Engineer: The target is L-rhamnose mutarotase from Chloroflexota: MKRIGMTWRVDPAHWQAYKDIHLNPWPELLEAIRAVGIHNYSIFAFPDAPNGGRTRVFAYMEYEGDDILEAFAQLAQTEVKKKWDTEVTTWVLPEAFDGSGVQFLPLEQIFFCP

The starting minibinder, 83 residues long, is: QKKSGKYNLQILMTASALYSENKDSLSDDEIADMLFDEFKDKDINVEYLEKAMELYENQMSKETLKILEIFARKLKKYQKENQ

Backbone model:
Amino acid sequence: MKRIGMTWRVDPAHWQAYKDIHLNPWPELLEAIRAVGIHNYSIFAFPDAPNGGRTRVFAYMEYEGDDILEAFAQLAQTEVKKKWDTEVTTWVLPEAFDGSGVQFLPLEQIFFCP
Amino acid sequence: QKKSGKYNLQILMTASALYSENKDSLSDDEIADMLFDEFKDKDINVEYLEKAMELYENQMSKETLKILEIFARKLKKYQKENQ
Repeated sequence: MKRIGMTWRVDPAHWQAYKDIHLNPWPELLEAIRAVGIHNYSIFAFPDAPNGGRTRVFAYMEYEGDDILEAFAQLAQTEVKKKWDTEVTTWVLPEAFDGSGVQFLPLEQIFFCP
Repeated sequence: QKKSGKYNLQILMTASALYSENKDSLSDDEIADMLFDEFKDKDINVEYLEKAMELYENQMSKETLKILEIFARKLKKYQKENQ
């Protein structure tokens, strides 16, 4: 089982809508996520900063396989995720300005207490 | 020079899917060829792709990473030969 931390930024203009749809998620999306072997998937918002820093999130998920990209690829082929990707995913900002294209930045695990 | 990283996550995901679908019937080189045929004419900076591979190295299987390494070598050679 893999324990995966990720971070990404959300366009500030869409932050409230982004938060609202995650607080009341589509049941079919949750089913699709579980079906590809992802569970204990939580998203946390960073606190506000004086200069409007509320747009960053931290995510944690667990995956029973050894290649999360396979799960992401399978999820991306579902009709509910395609619908999600036409709107909600477009609110996610690029992390790297140097052109890497990685919006969903994986984080190194540096501590674990079972 | 002006090439971007906009395809990089898609390339990584596609590599993983192609390996999973074809690992029992195709070689790594043949799977990398499938990936190459899909992306060779897209606007891709190989150095940016290699950076994306580094960022995801611990989140993908060794087999997917191997497919991507073969792909990157094929793409770099192709772009050099075709400017």

How does it sit?

Analyst: All structures and outcomes here come from a prediction model, so real binding may differ. The binder mainly uses its first and third helices. From helix 1, Leu12 and Met13 cover the target's helical Leu69, Phe72 and Ala73. From helix 3, Tyr56 and Gln59 reach the target's strand residues Ile4 and Met6 and its loop around Pro106. Binder Ser16, Ser61 and Thr64 hydrogen-bond to target Asp67. Each round is judged against the parent, the best design so far.

Engineer: What does L12Y/A52P do?

Analyst: It is predicted to weaken binding greatly. Binder Leu12 rests on target Leu69, while Ala52 only grazes the target's Ser100 and Val102. The mutant has no reliable placement, so its contacts are unknown. Proline may disrupt helix 3, or tyrosine may crowd the interface.

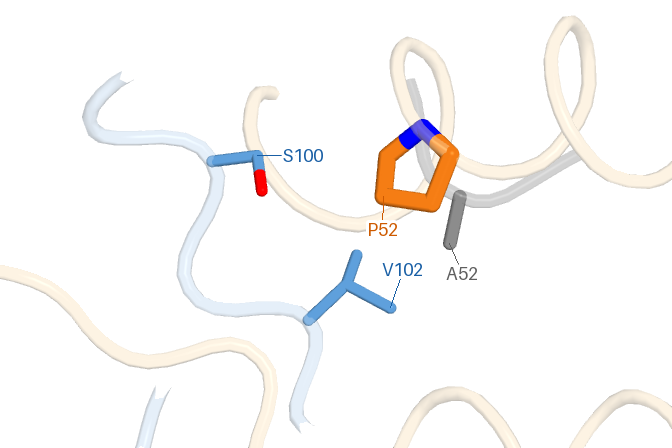
A52P beside target Ser100 and Val102, with the old side chain gray, the new one orange and target residues blue. Here and below, any dashes link polar atoms that lie close in one sampled model; the discussion ignores those that don't recur across predictions.

Engineer: And M13N/L55I?

Analyst: This is a far poorer predicted binder, again without a dependable pose. The parent's Met13 lies against target Phe72 and Ala73, and its Leu55 against target Leu105. Short, polar asparagine plausibly suits that greasy surface badly, though isoleucine's branching could also matter.

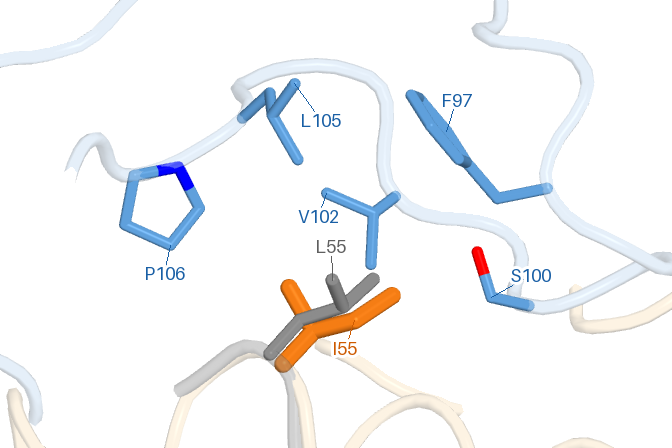
L55I with target Phe97, Ser100, Val102, Leu105 and Pro106.

Engineer: What about Y56F/Q59L in helix 3?

Analyst: Predicted binding is essentially unchanged, so the parent stays. Phe56 keeps the tyrosine's nonpolar contacts but loses its hydrogen bond to the backbone of target Phe104. Leu59 meets target Ile4 and Pro106, as glutamine does. Either both changes are tolerated or they offset each other.

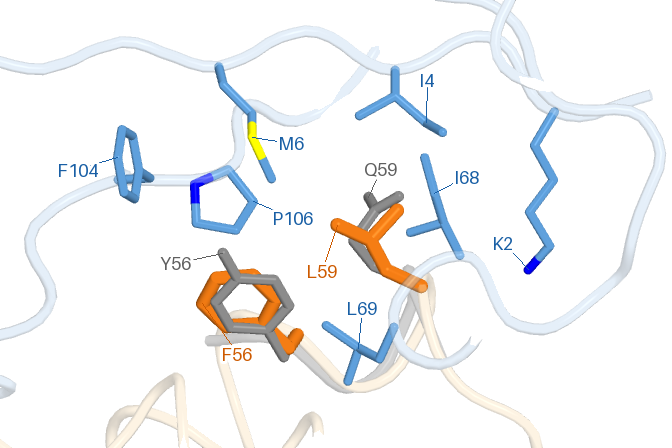
Q59L and Y56F with target Ile4, Met6, Leu69, Phe104 and Pro106.

Engineer: How does L9M/A52F fare?

Analyst: It makes no real difference to predicted binding and is not kept. The larger Phe52 reaches target Ser100 and Val102, but binder Lys51 loses Ser100, and Met9 gives up the leucine's contact with target Phe104. Gains and losses may cancel.

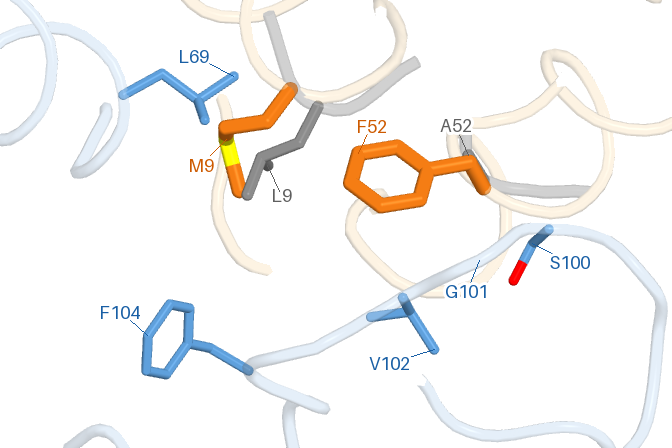
A52F and L9M with target Leu69, Ser100, Val102 and Phe104.

Engineer: Take Y48N/L55F.

Analyst: The predicted effect is negative. The binder's Tyr48 ring lies over target Gly99, which asparagine scarcely reaches. Phe55 retains target Leu105 and adds Ser100. Glycine leaves backbone exposed for a flat ring to cover, so losing the tyrosine is a plausible, unproven cause.

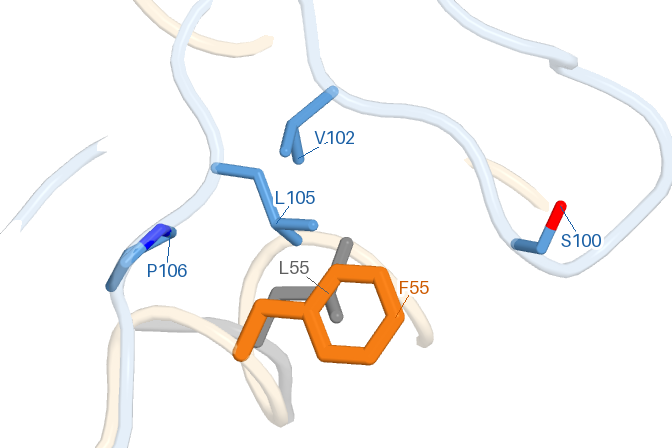
L55F with target Ser100, Val102, Leu105 and Pro106.

Engineer: What happens with Y56F/Q59S?

Analyst: It is expected to be a weaker binder. Phe56 behaves as before. Ser59 keeps the backbone hydrogen bond to target Ile68 but no longer reaches Ile4 or Pro106. Since Y56F/Q59L is neutral and differs only at 59, that position appears to need enough side chain to cover these nonpolar residues.

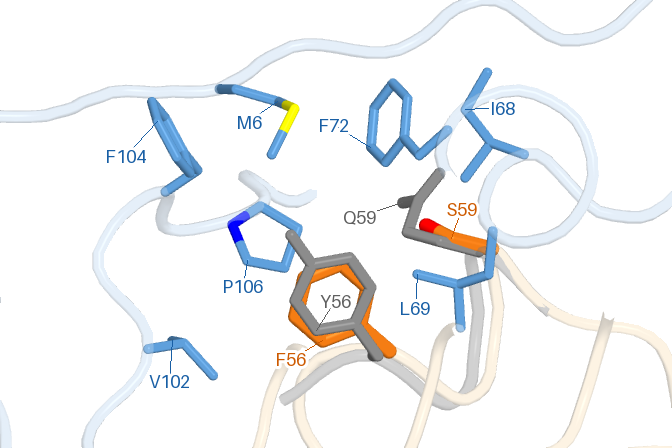
Y56F and Q59S with target Met6, Ile68, Leu69, Phe104 and Pro106.

Engineer: And K51R/Q59F?

Analyst: This pair is predicted to strengthen binding and becomes the parent. Arg51 keeps the lysine's contact with target Ser100 and adds a salt bridge to Asp98. Phe59 extends beyond target Ile4 and Pro106 to Met6, Ile68, Leu69 and Phe72, filling a hydrophobic patch. Binder Ser16 and Ser61 each give up a hydrogen bond. Both mutations make chemical sense, and neither can be credited alone.

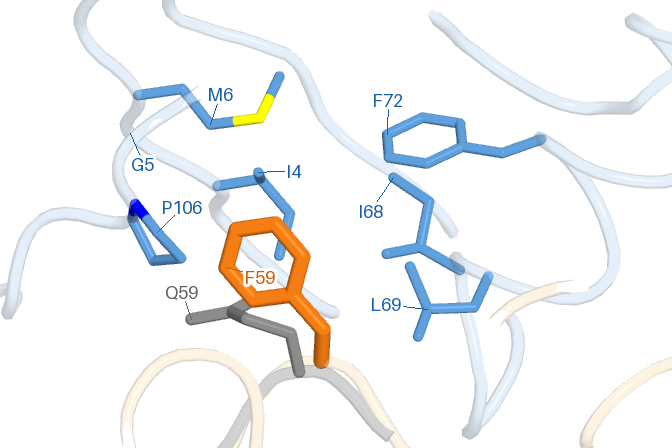
Q59F with target Ile4, Met6, Ile68, Leu69, Phe72 and Pro106.

Engineer: What comes of G5Q/L12E?

Analyst: Predicted binding is sharply reduced. Gln5, in a binder loop, makes firmer contact with target Gly101 than glycine does. But Glu12 hardly meets target Leu69, and binder Tyr56 loses that residue too. A charge beside this hydrophobic spot is the likelier problem.

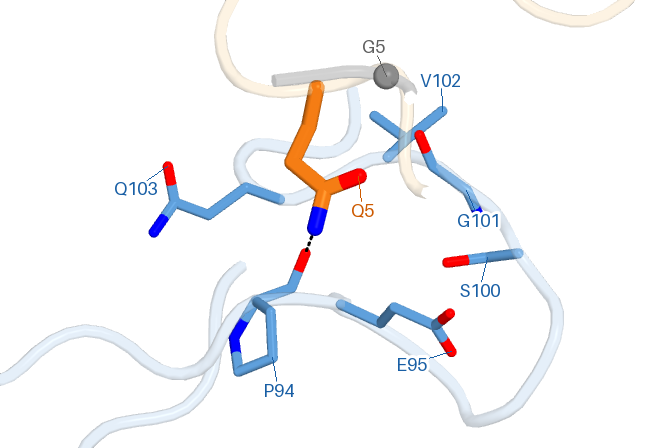
G5Q with target Pro94, Ser100, Gly101 and Gln103.

Engineer: How about F59P/S61E?

Analyst: It is expected to be a much weaker binder, with no trustworthy pose. Proline removes the ring from the target's hydrophobic patch and can distort helix 3. Binder Ser61 bonds through its backbone to target Asp67, so glutamate there could also bring like charges together.

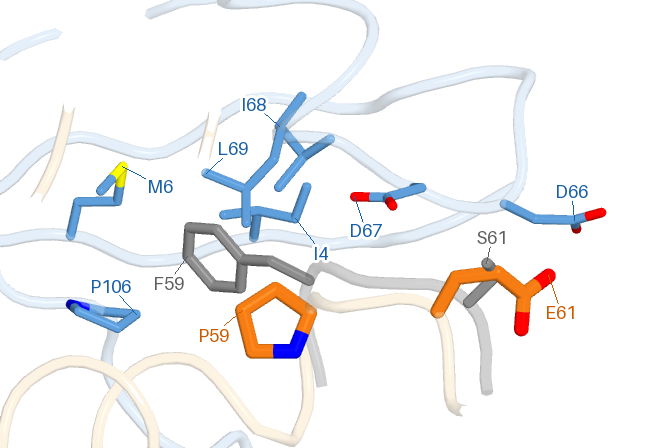
F59P and S61E with target Ile4, Met6, Asp66, Asp67 and Ile68.

Engineer: What does M13W/F59M give?

Analyst: A much poorer predicted binder. Trp13 still touches target Leu69 and Phe72 but loses Ala73, while Met59 keeps most of the phenylalanine's partners except Leu69. These modest changes don't explain so large a drop, though tryptophan may be too bulky here.

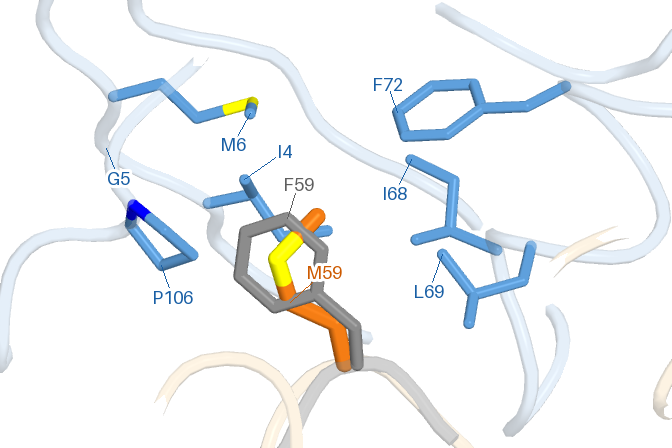
F59M with target Ile4, Met6, Ile68, Leu69, Phe72 and Pro106.

Engineer: And L9S/S61R?

Analyst: Predicted binding is reduced. Arg61 adds salt bridges to target Asp67 and Glu70, but Ser9 loses the leucine's contact with target Phe104, and binder Phe59 loses Phe72. Exposed salt bridges compete with water and may not repay lost nonpolar contact.

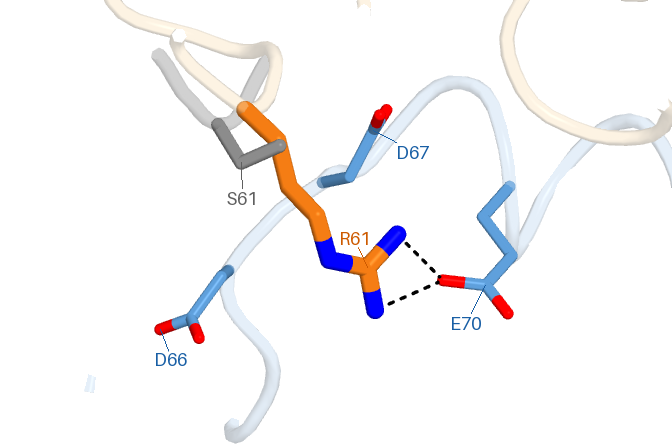
S61R with target Asp66, Asp67 and Glu70.

Engineer: Where does G5T/S20A leave us?

Analyst: With a better predicted binder, so both mutations carry forward. Thr5 settles against target Ser100 and Gly101, which the binder's glycine only brushes. Ala20 gives up the serine's hydrogen bond to target Glu70 but stays in contact. Threonine may steady its loop, and alanine favors a helix, so either could help. The gain comes despite binder Glu63 now lying near the like-charged target Asp66.

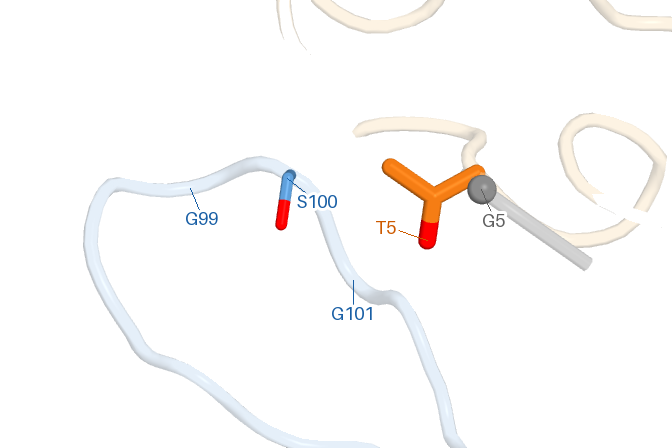
G5T with target Gly99, Ser100 and Gly101.

Engineer: What about A17Q/F59P?

Analyst: The predicted effect is strongly negative. Gln17, like the alanine, only skims target Ala73. Pro59 retains target Ile68 and Pro106 but abandons Ile4, Met6, Leu69 and Phe72, and helix 1 loses contacts with target Leu69 and Glu70. Both designs containing Pro59 fall steeply, which casts suspicion on the proline.

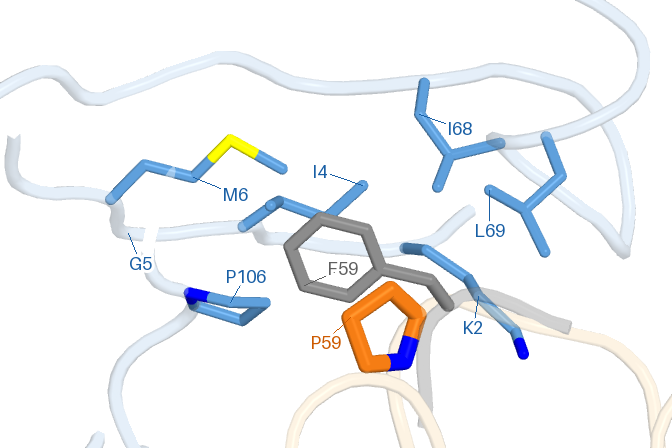
F59P with target Ile4, Met6, Ile68, Leu69 and Pro106.

Engineer: How does L12N/R51N do?

Analyst: It is predicted to weaken binding. Asn12 largely lets go of target Leu69. Asn51 keeps target Ser100 but, being short and neutral, loses the salt bridge to Asp98. Either loss could account for the result.

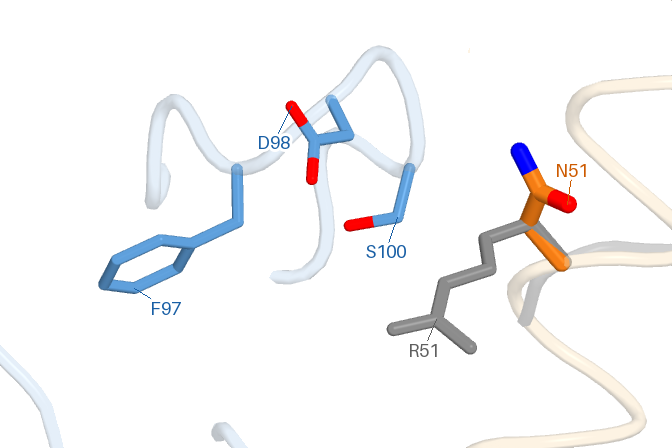
R51N with target Phe97, Asp98 and Ser100.

Engineer: And L9M/S16T?

Analyst: Predicted binding falls a long way. Met9 again loses target Phe104. Thr16 stays against target Leu69 and Glu70 but lacks the serine's hydrogen bond to Asp67, and binder Met13, Ala20 and Phe59 each shed a contact. L9M appears earlier in a neutral pair, so threonine's extra methyl may be the trouble, although Phe52 could have compensated there.

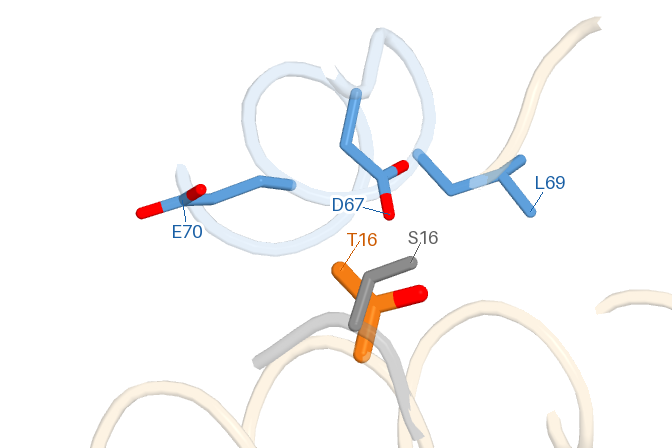
S16T with target Asp67, Leu69 and Glu70.

Engineer: What is the effect of T5L/A17Q?

Analyst: It is a poorer predicted binder. Leu5 touches target Ser100 and Gly101 just as threonine does, and Gln17 makes fuller contact with target Ala73 than alanine. The contacts don't explain the decline.

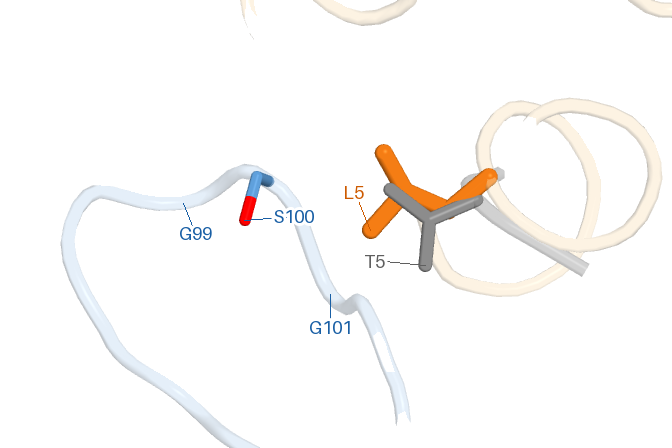
T5L with target Gly99, Ser100 and Gly101.

Engineer: And E57R/T64S?

Analyst: Predicted binding is improved, and this becomes the parent. Binder position 57 has no lasting target contact with either residue, and Ser64 keeps the threonine's hydrogen bond to target Asp67. Elsewhere, binder Gln1, Leu55 and Ser61 gain contact with target Pro94, Phe97 and Asp67 respectively, while a few nonpolar contacts lapse, including Phe59's with target Phe72. Added positive charge might suit this acidic surface, but the contacts give no clear cause.

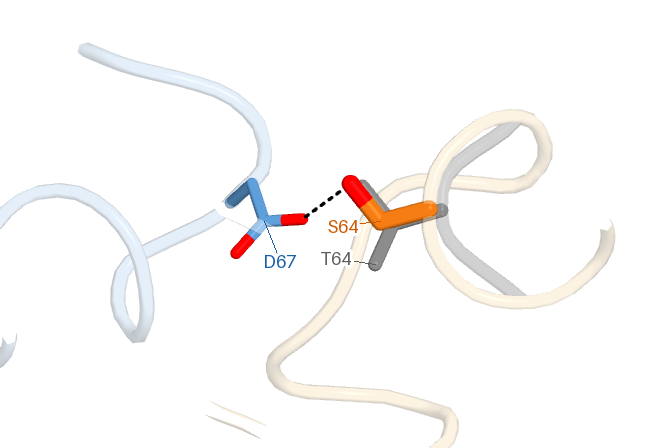
T64S with target Asp67.

Engineer: Which design is best overall?

Analyst: That one, carrying G5T/S20A/K51R/E57R/Q59F/T64S. It is expected to be a far stronger binder than the start, and its interface is modelled with confidence.

Its sequence is: QKKSTKYNLQILMTASALYAENKDSLSDDEIADMLFDEFKDKDINVEYLERAMELYRNFMSKESLKILEIFARKLKKYQKENQ

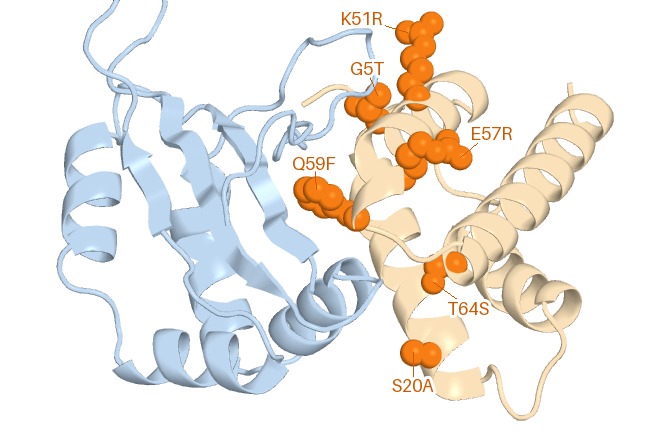
The final complex, with the target pale blue, the binder pale orange and side chains that differ from the start as orange spheres.

Engineer: So what does this target want from a binder?

Analyst: The predictions favor hydrophobic cover for the target's Ile4, Met6, Ile68, Leu69, Phe72 and Pro106. The binder supplies it through Leu12, Met13, Leu55, an aromatic ring at 56 and a substantial side chain at 59, phenylalanine in the best design. Along the target's loop from Asp98 to Gly101, they favor the binder's Thr5, Tyr48 and Arg51, the last within reach of Asp98. Target Asp67 suits small hydrogen-bonding side chains, with serine at binder positions 16, 61 and 64, while alanine serves at 20.

They disfavor proline in helix 3, polar replacements at binder positions 12 and 13, serine at 59 and threonine at 16. Extra bulk at 12 or 13 also looks risky, and new salt bridges do not guarantee a predicted gain. Because the mutations come in pairs, most of these single-position preferences remain inferences.